# Shaping a minibinder against a tRNA methyltransferase

The target is tRNA (cytidine(56)-2'-O)-methyltransferase: MIKVLRLGHRRGRDDRISTHVGLTARQWGADEIVYSGEKDDKILESQRDIIDRWGGDIEIRYTEDWKSEIRNFEGLKVHLTMYGEKIGEKIEDLNRELEEDLLVVVGAEKVPRWVYTHVDYNISVGNQPHSEIAALAVFLDRIQGSGIKEEFEGAGIEVRPSEDRKLTEKK

The starting binder, 83 residues long: SQEERKQYYKQQIRILVAQLEEAKRRGASKEVTQKLVAQLRMFLELLLKALDEAPDDDLEGEEGDDLVRVTMDAKNIMRQFRQ

Structure prediction before any mutation:
Amino acid sequence: MIKVLRLGHRRGRDDRISTHVGLTARQWGADEIVYSGEKDDKILESQRDIIDRWGGDIEIRYTEDWKSEIRNFEGLKVHLTMYGEKIGEKIEDLNRELEEDLLVVVGAEKVPRWVYTHVDYNISVGNQPHSEIAALAVFLDRIQGSGIKEEFEGAGIEVRPSEDRKLTEKK
Amino acid sequence: SQEERKQYYKQQIRILVAQLEEAKRRGASKEVTQKLVAQLRMFLELLLKALDEAPDDDLEGEEGDDLVRVTMDAKNIMRQFRQ
Repeated sequence: MIKVLRLGHRRGRDDRISTHVGLTARQWGADEIVYSGEKDDKILESQRDIIDRWGGDIEIRYTEDWKSEIRNFEGLKVHLTMYGEKIGEKIEDLNRELEEDLLVVVGAEKVPRWVYTHVDYNISVGNQPHSEIAALAVFLDRIQGSGIKEEFEGAGIEVRPSEDRKLTEKK
Repeated sequence: SQEERKQYYKQQIRILVAQLEEAKRRGASKEVTQKLVAQLRMFLELLLKALDEAPDDDLEGEEGDDLVRVTMDAKNIMRQFRQ
């Protein structure tokens, strides 16, 4: 099971970033995306609209108690942060330790130190400022048991890959 | 007190990390290192529980930085002995 926890969502300021964290989690086969910070029904509705039209079964939640999500998770806990240890140096250790259940924590720039102390690894995808979306995608693509998901059940629309045009099929 | 327990756990962790670093340098037996790792894991768990039981403990300032360093040092050295 793969759970993604997005910390520190801010209404109006993070709408696009938080939405795309959820879309990225979905595309790489996460089982659940959990938002924390400011409650934002628009983000939750956006994710559900994507699932209704494009398929898949990722569970979408909001929590006021993000510490419990980390504390009570039984499995490998990874926090993605530009201040962390380099993914290239740690990915083999992570894959060796990963049994079945993975929690990936992503957050805004000012993540509480509590997160650093309560995860198993703090991992950087590059040590320069960039996007948690990119960090999440790269991390999920390298960790075993995850990768680009190819089949989305219940899709009302499906892209047909093409060399030279935009093709979709309604289902 | 809870602060006295927190400081005690931190100090035990520092001692055990140093002992494990020396054991690694000297190639100490697996029996010796496994005992040290078990003790380190116990104190790390006690420290993390103490931090989690404090409501609104934000780990601020130099004390917070020290706590992060201590916990990460413990985790890093334990990983070096994982087999």

The site centers on the target's R113 to Y121, a stretch running from a helix through a loop into a strand, with target R71 and E97 on other helices. The binder meets it with helix 2 (L48, L51, D52), a loop (L59), helix 3 (D65, V68, T71, K75, R79) and its tail (R82).

All structures and outcomes here come from a structural model, so they are predictions that no experiment has checked. Each design mutates the baseline, meaning the best binder so far, and is compared with it.

## Helix 3 and its neighbors

The model says V68A with R79K weakens the interface. In the baseline, binder V68 nestles against target R113, Y116 and T117, while binder R79 hydrogen-bonds to the backbone of target D120 and leans on Y121. The mutant cannot be placed reliably, so its contacts are unknown. Alanine offers less surface and lysine fewer ways to donate hydrogen bonds, and either could be responsible. Neither is kept.

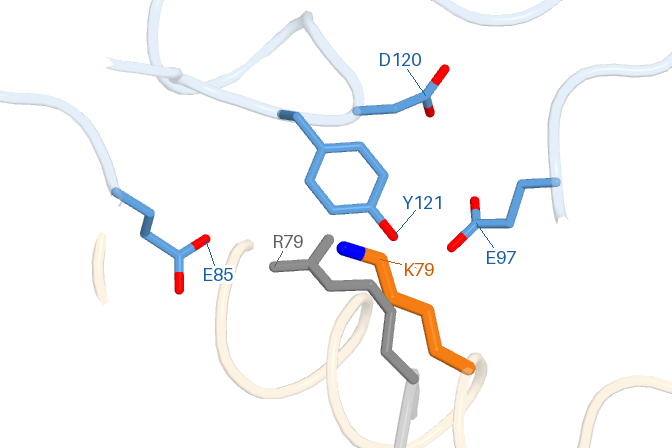
R79K near target E85, E97, D120 and Y121, with the old side chain in gray, the new one in orange and target residues in blue. Dashes in these pictures mark polar contacts in a single prediction; the discussion ignores those that don't recur across predictions.

Against the target, the R69E and K75R design is predicted to perform on a par with the baseline. Position 69 on helix 3 has no lasting contact with either charge. Arginine at 75 keeps lysine's hydrogen bonds to the backbone of target T117 and V119 and also reaches D120, while binder R79 gains a hydrogen bond to target Y121. The extra contacts bring no net benefit, and the baseline stays.

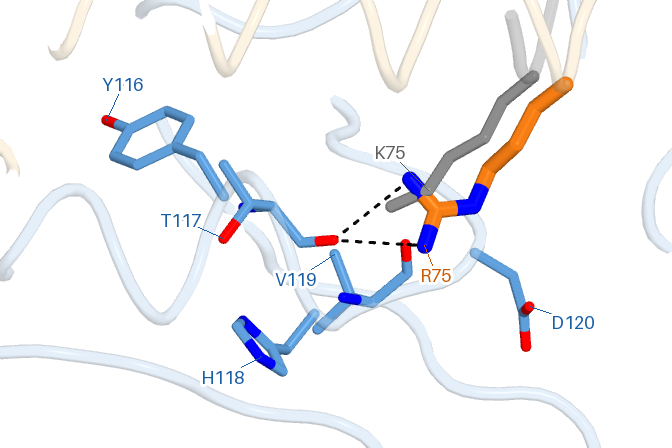
K75R beside target Y116 through D120.

With L67F and M72Q, both on helix 3, the modelled interaction is reinforced. Position 67 only grazes target T117, before and after. M72 merely brushes target Y116 and N122, whereas Q72 hydrogen-bonds to the backbone of Y116, and binder R79 again picks up its bond to target Y121. An amide that can satisfy exposed backbone is a plausible source of the gain, though the mutations arrive together. Both enter the baseline.

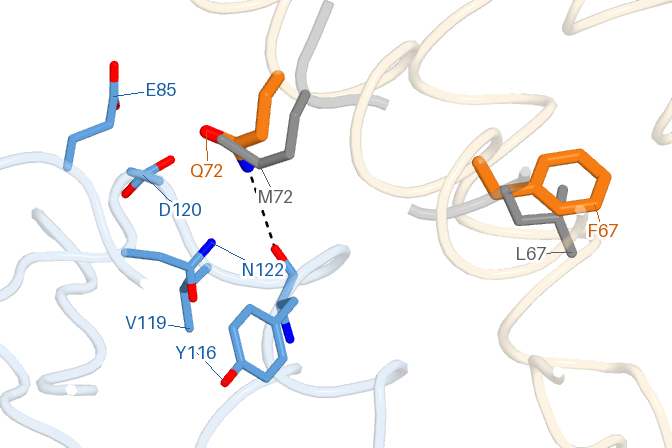
M72Q and L67F, with target E85, Y116, V119, D120 and N122.

The model says D52V with K75A leaves interface strength about where it was. The pose, however, changes. D52 had formed a salt bridge with target R71 and a hydrogen bond to W114, and K75 had held the backbone of target T117 and V119. Now V52 lies against target S131, and A75 against Q27 and W28. Removing these polar anchors seems to send the binder to another surface, so the tie does not show that they are dispensable at the original site. The baseline is unchanged.

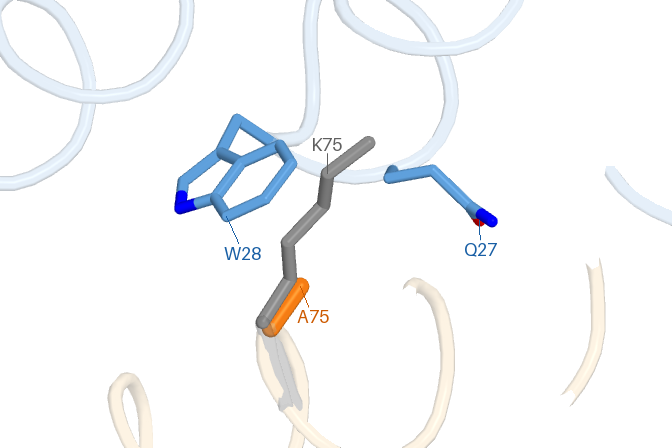
K75A near target Q27 and W28, with the old binder laid onto the new pose.

The design carrying K75R alone is predicted to outperform the baseline. As before, arginine keeps the hydrogen bonds to the backbone of target T117 and V119 and adds contact with D120. Its broad, positive guanidinium group probably suits backbone carbonyls with an acidic residue next door. The earlier tie could reflect a cost from R69E or the different residues then at 67 and 72. K75R is carried forward.

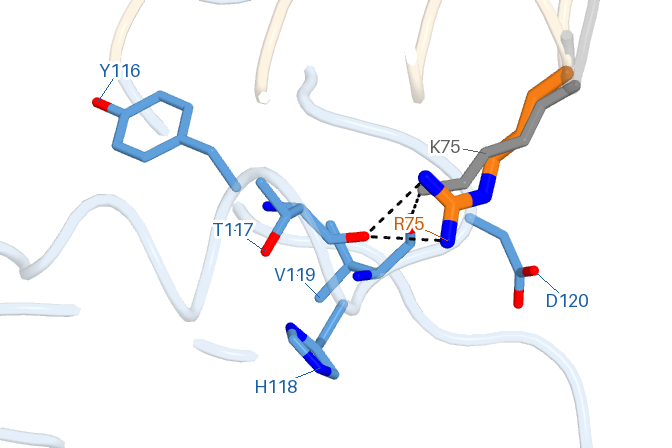
K75R with target Y116, T117, H118, V119 and D120.

## Helix 2 at target T117 and H118

With L48F, the predicted interaction is severely undermined. Binder L48 rests on target T117 and H118, and its backbone hydrogen-bonds to H118. With phenylalanine, the model finds no dependable placement for the binder. This single mutation preserves hydrophobicity, so shape is the likely problem: a rigid ring may not fit where leucine does. L48 stays.

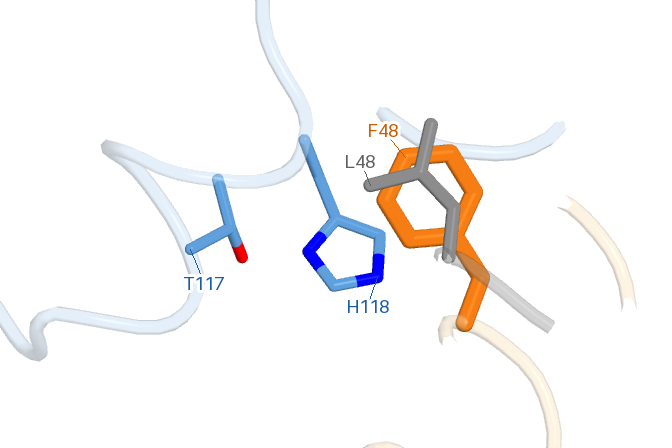
L48F beside target T117 and H118.

## The tail and the charged edges of the site

The model says R79F with R82Q weakens the interface. By now, binder R79 makes a salt bridge with target E97 as well as hydrogen bonds to Y121 and the D120 backbone. F79 just lies against target D93 and E97, and Q82 loses R82's contact with E97. Binder R75 gains a salt bridge with target D120, but removing positive charge from this acidic patch probably costs more. The pair is dropped.

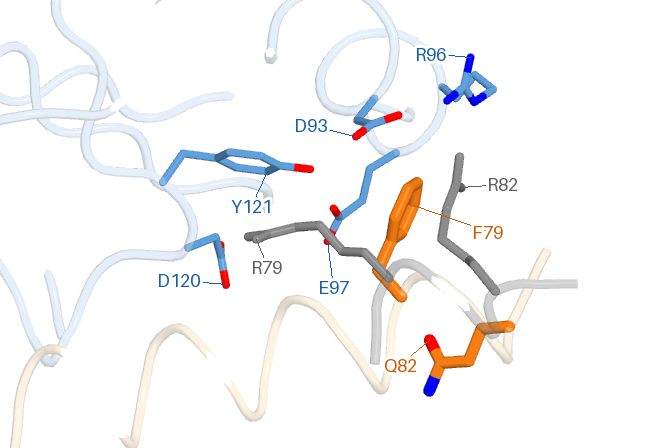
R79F and R82Q, with target D93, R96, E97, D120 and Y121.

The R75K and R82A design is expected to bind less well than the baseline. K75 retains the bonds to the backbone of target T117 and V119 but gives up D120, and A82 no longer reaches target E97. This agrees with the benefit of K75R alone, and leaves R82A's share uncertain. Both arginines remain.

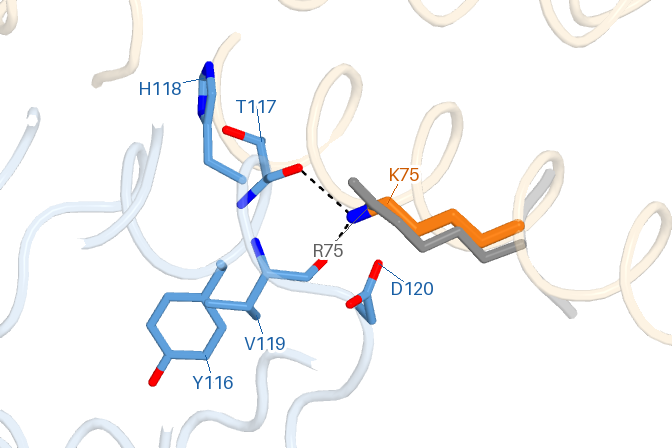
R75K beside target Y116 through D120.

Together, G64D and R82Y badly undermine the computed interaction. Y82 still touches target E97, though without arginine's charge. On helix 3, G64 only skims target R113, while D64 presses against it. Binder E60 also moves against R113, and binder L59 loses its side-chain contact with target R113 and W114. An acid near an arginine sounds attractive, but a side chain at 64 may crowd the loop. The tyrosine could also contribute, and neither mutation is kept.

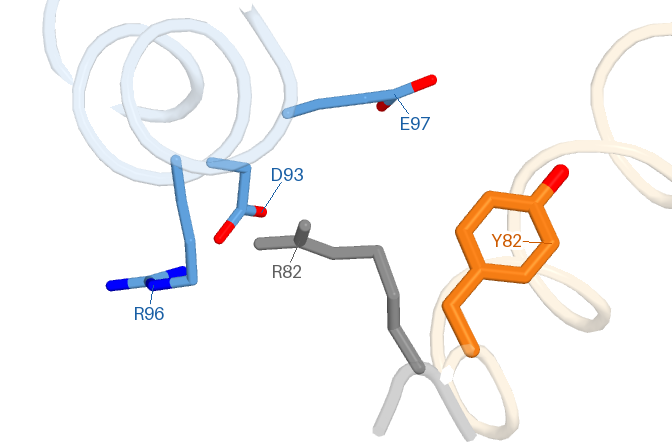
R82Y near target D93, R96 and E97.

The model says D52N with R82E loosens the interface. N52 still touches target R71 and W114 and hydrogen-bonds to both, but a neutral amide cannot keep the salt bridge with R71. E82 has no stable contact, as might be expected of an acid replacing an arginine beside target E97. Both mutations plausibly spoil the charge match, and the baseline stands.

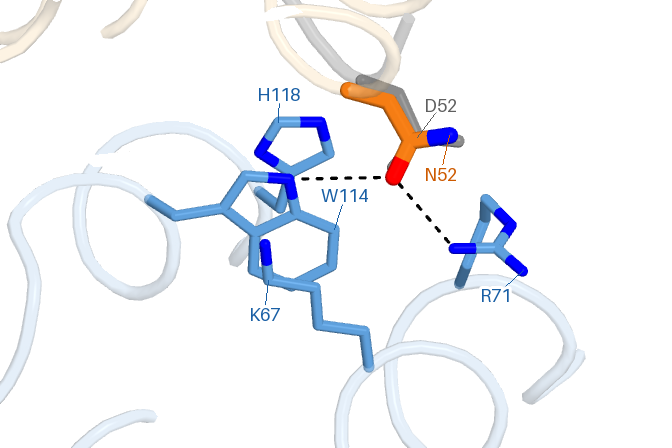
D52N among target K67, R71, W114 and H118.

## Around target R113 and T117

Against the target, the L59M and V68Y design is predicted to fare far worse than the baseline. M59 touches target R113 and T117, losing leucine's contact with W114 and its backbone hydrogen bond to R113. Y68 keeps target R113 and Y116 but loses T117, as does binder L51. The bulky tyrosine may pry the center apart, although methionine's part cannot be separated out. Both are discarded.

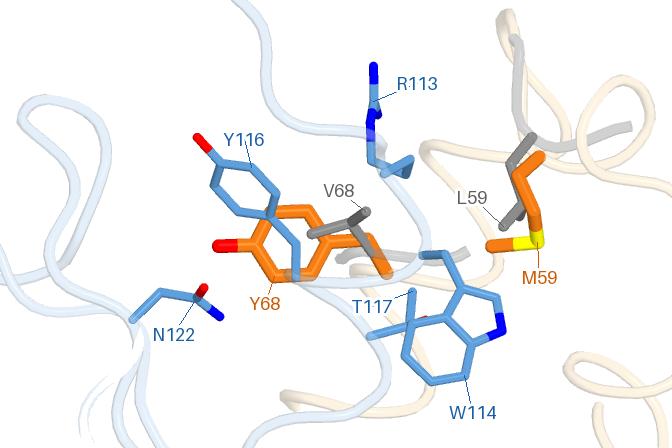
V68Y and L59M, with target R113, W114, Y116, T117 and N122.

## The binder's periphery and loop

With S1G, E3Q, A50L and D57S, the modelled interaction grows stronger. These sit at the N-terminus, in helix 1, in helix 2 and in the loop, respectively, and none touches the target consistently before or after. The contacts do not explain the gain. Reduced negative charge or a steadier fold might, but that is conjecture. All four join the baseline.

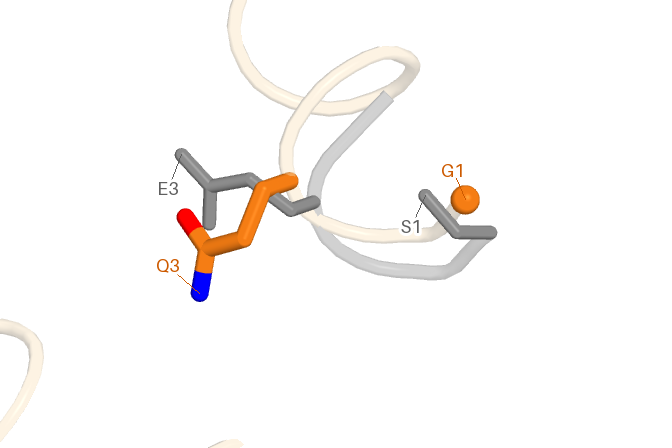
S1G and E3Q, with no target residue close enough to be drawn.

The model says A54M with F67L strengthens the interface. Loop position 54 stays clear of the target, and 67, back to its original leucine, still only grazes target T117. The changes appear elsewhere. Binder L51 gains contact with target H118, binder D52 hydrogen-bonds to that histidine, and binder E60 forms a salt bridge with target R113 as L59 lets go of it. The pair seems to act indirectly, perhaps by reseating helix 2 and the loop. Both are carried forward.

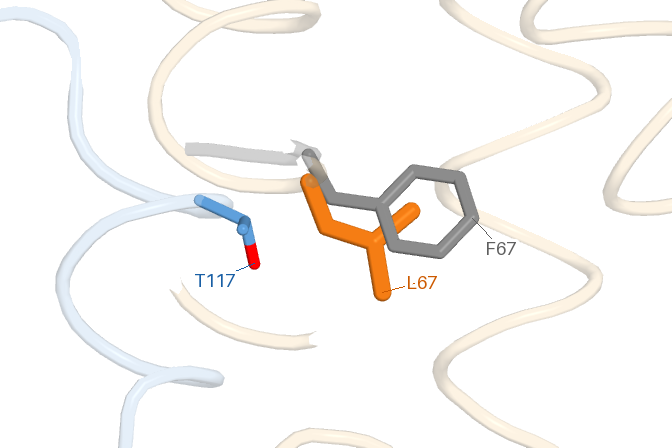
F67L beside target T117.

## Side chains along the binding face

The Q72M and R79Q design is predicted to fall far below the baseline. Binder Q72 now hydrogen-bonds to the backbone of target Y116 and V119, which methionine can only brush. Q79 hydrogen-bonds to target E97 and Y121 but lacks the E97 salt bridge and the bond to the D120 backbone. Binder R75 trades its packing against target D120 for a salt bridge, which apparently cannot make up for the losses. Q72 and R79 stay.

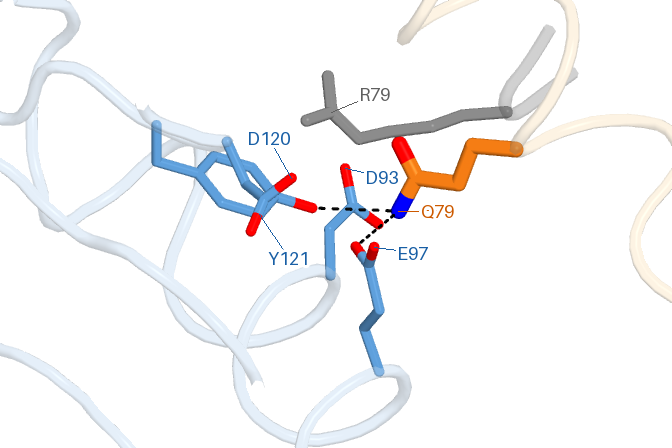
R79Q near target D93, E97, D120 and Y121.

With G61A and D65F, the predicted interaction suffers heavily. Binder D65 on helix 3 forms a salt bridge with target R113, which F65 scarcely reaches. In the loop, A61 turns glycine's glancing contact into a backbone hydrogen bond to R113, and binder E60 adds backbone-mediated bonds to the same residue. The lost charge pair is a likely cause, though alanine may also constrain the loop. Neither is kept.

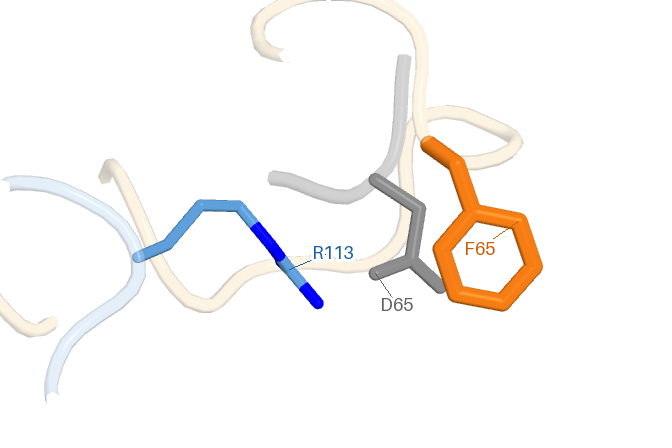
D65F beside target R113.

The model says D52W, V68E, R75Y and R79Y together greatly weaken the interface. No trustworthy pose emerges. Aromatic rings replace the charged groups that held target R71, E97 and the T117 to D120 backbone, while a charge replaces the valine nestled against target R113, Y116 and T117. Any of these could hurt, and the baseline is retained.

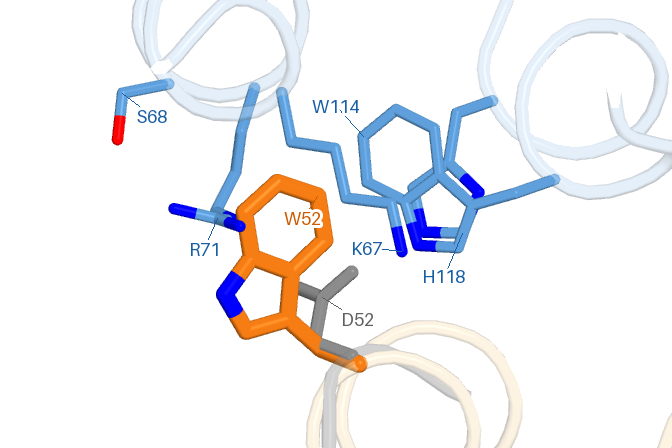
D52W near target K67, S68, R71, W114 and H118, with the variant laid onto the earlier design's pose.

## What this target wants

The best design carries S1G, E3Q, A50L, A54M, D57S, M72Q and K75R. It is predicted to be far better than the start, with a confidently modelled interface.

Its sequence: GQQERKQYYKQQIRILVAQLEEAKRRGASKEVTQKLVAQLRMFLELLLKLLDEMPDSDLEGEEGDDLVRVTQDARNIMRQFRQ

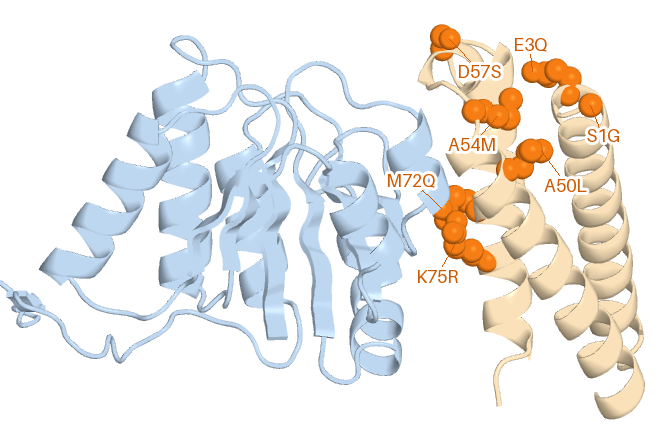
The final complex, with the target in pale blue, the binder in pale orange and side chains that differ from the start as orange spheres.

The predictions favor a compact, mostly aliphatic center. Binder L48, L51, V68 and T71 gather around target T117 and its neighbors, and binder L59 rests on target W114. Beside them, the target's exposed backbone from Y116 to D120 suits long hydrogen-bond donors: glutamine at binder position 72 and arginine at 75 and 79.

Around that center, the predictions favor complementary charge. Binder D52 pairs with target R71, binder D56 with target K67, and binder E60 and D65 with target R113. At the other end, binder R79 and R82 pair with target E97.

They disfavor a ring at 48 and, less directly, resizing V68, adding a side chain at 64, or stripping the charge from 52, 65, 79 or 82. Only L48F and K75R were tried alone, so the other preferences rest on combined mutations and modelled contacts. Positions away from the target also deserve attention, since some of the predicted gains come from residues that never settle against it.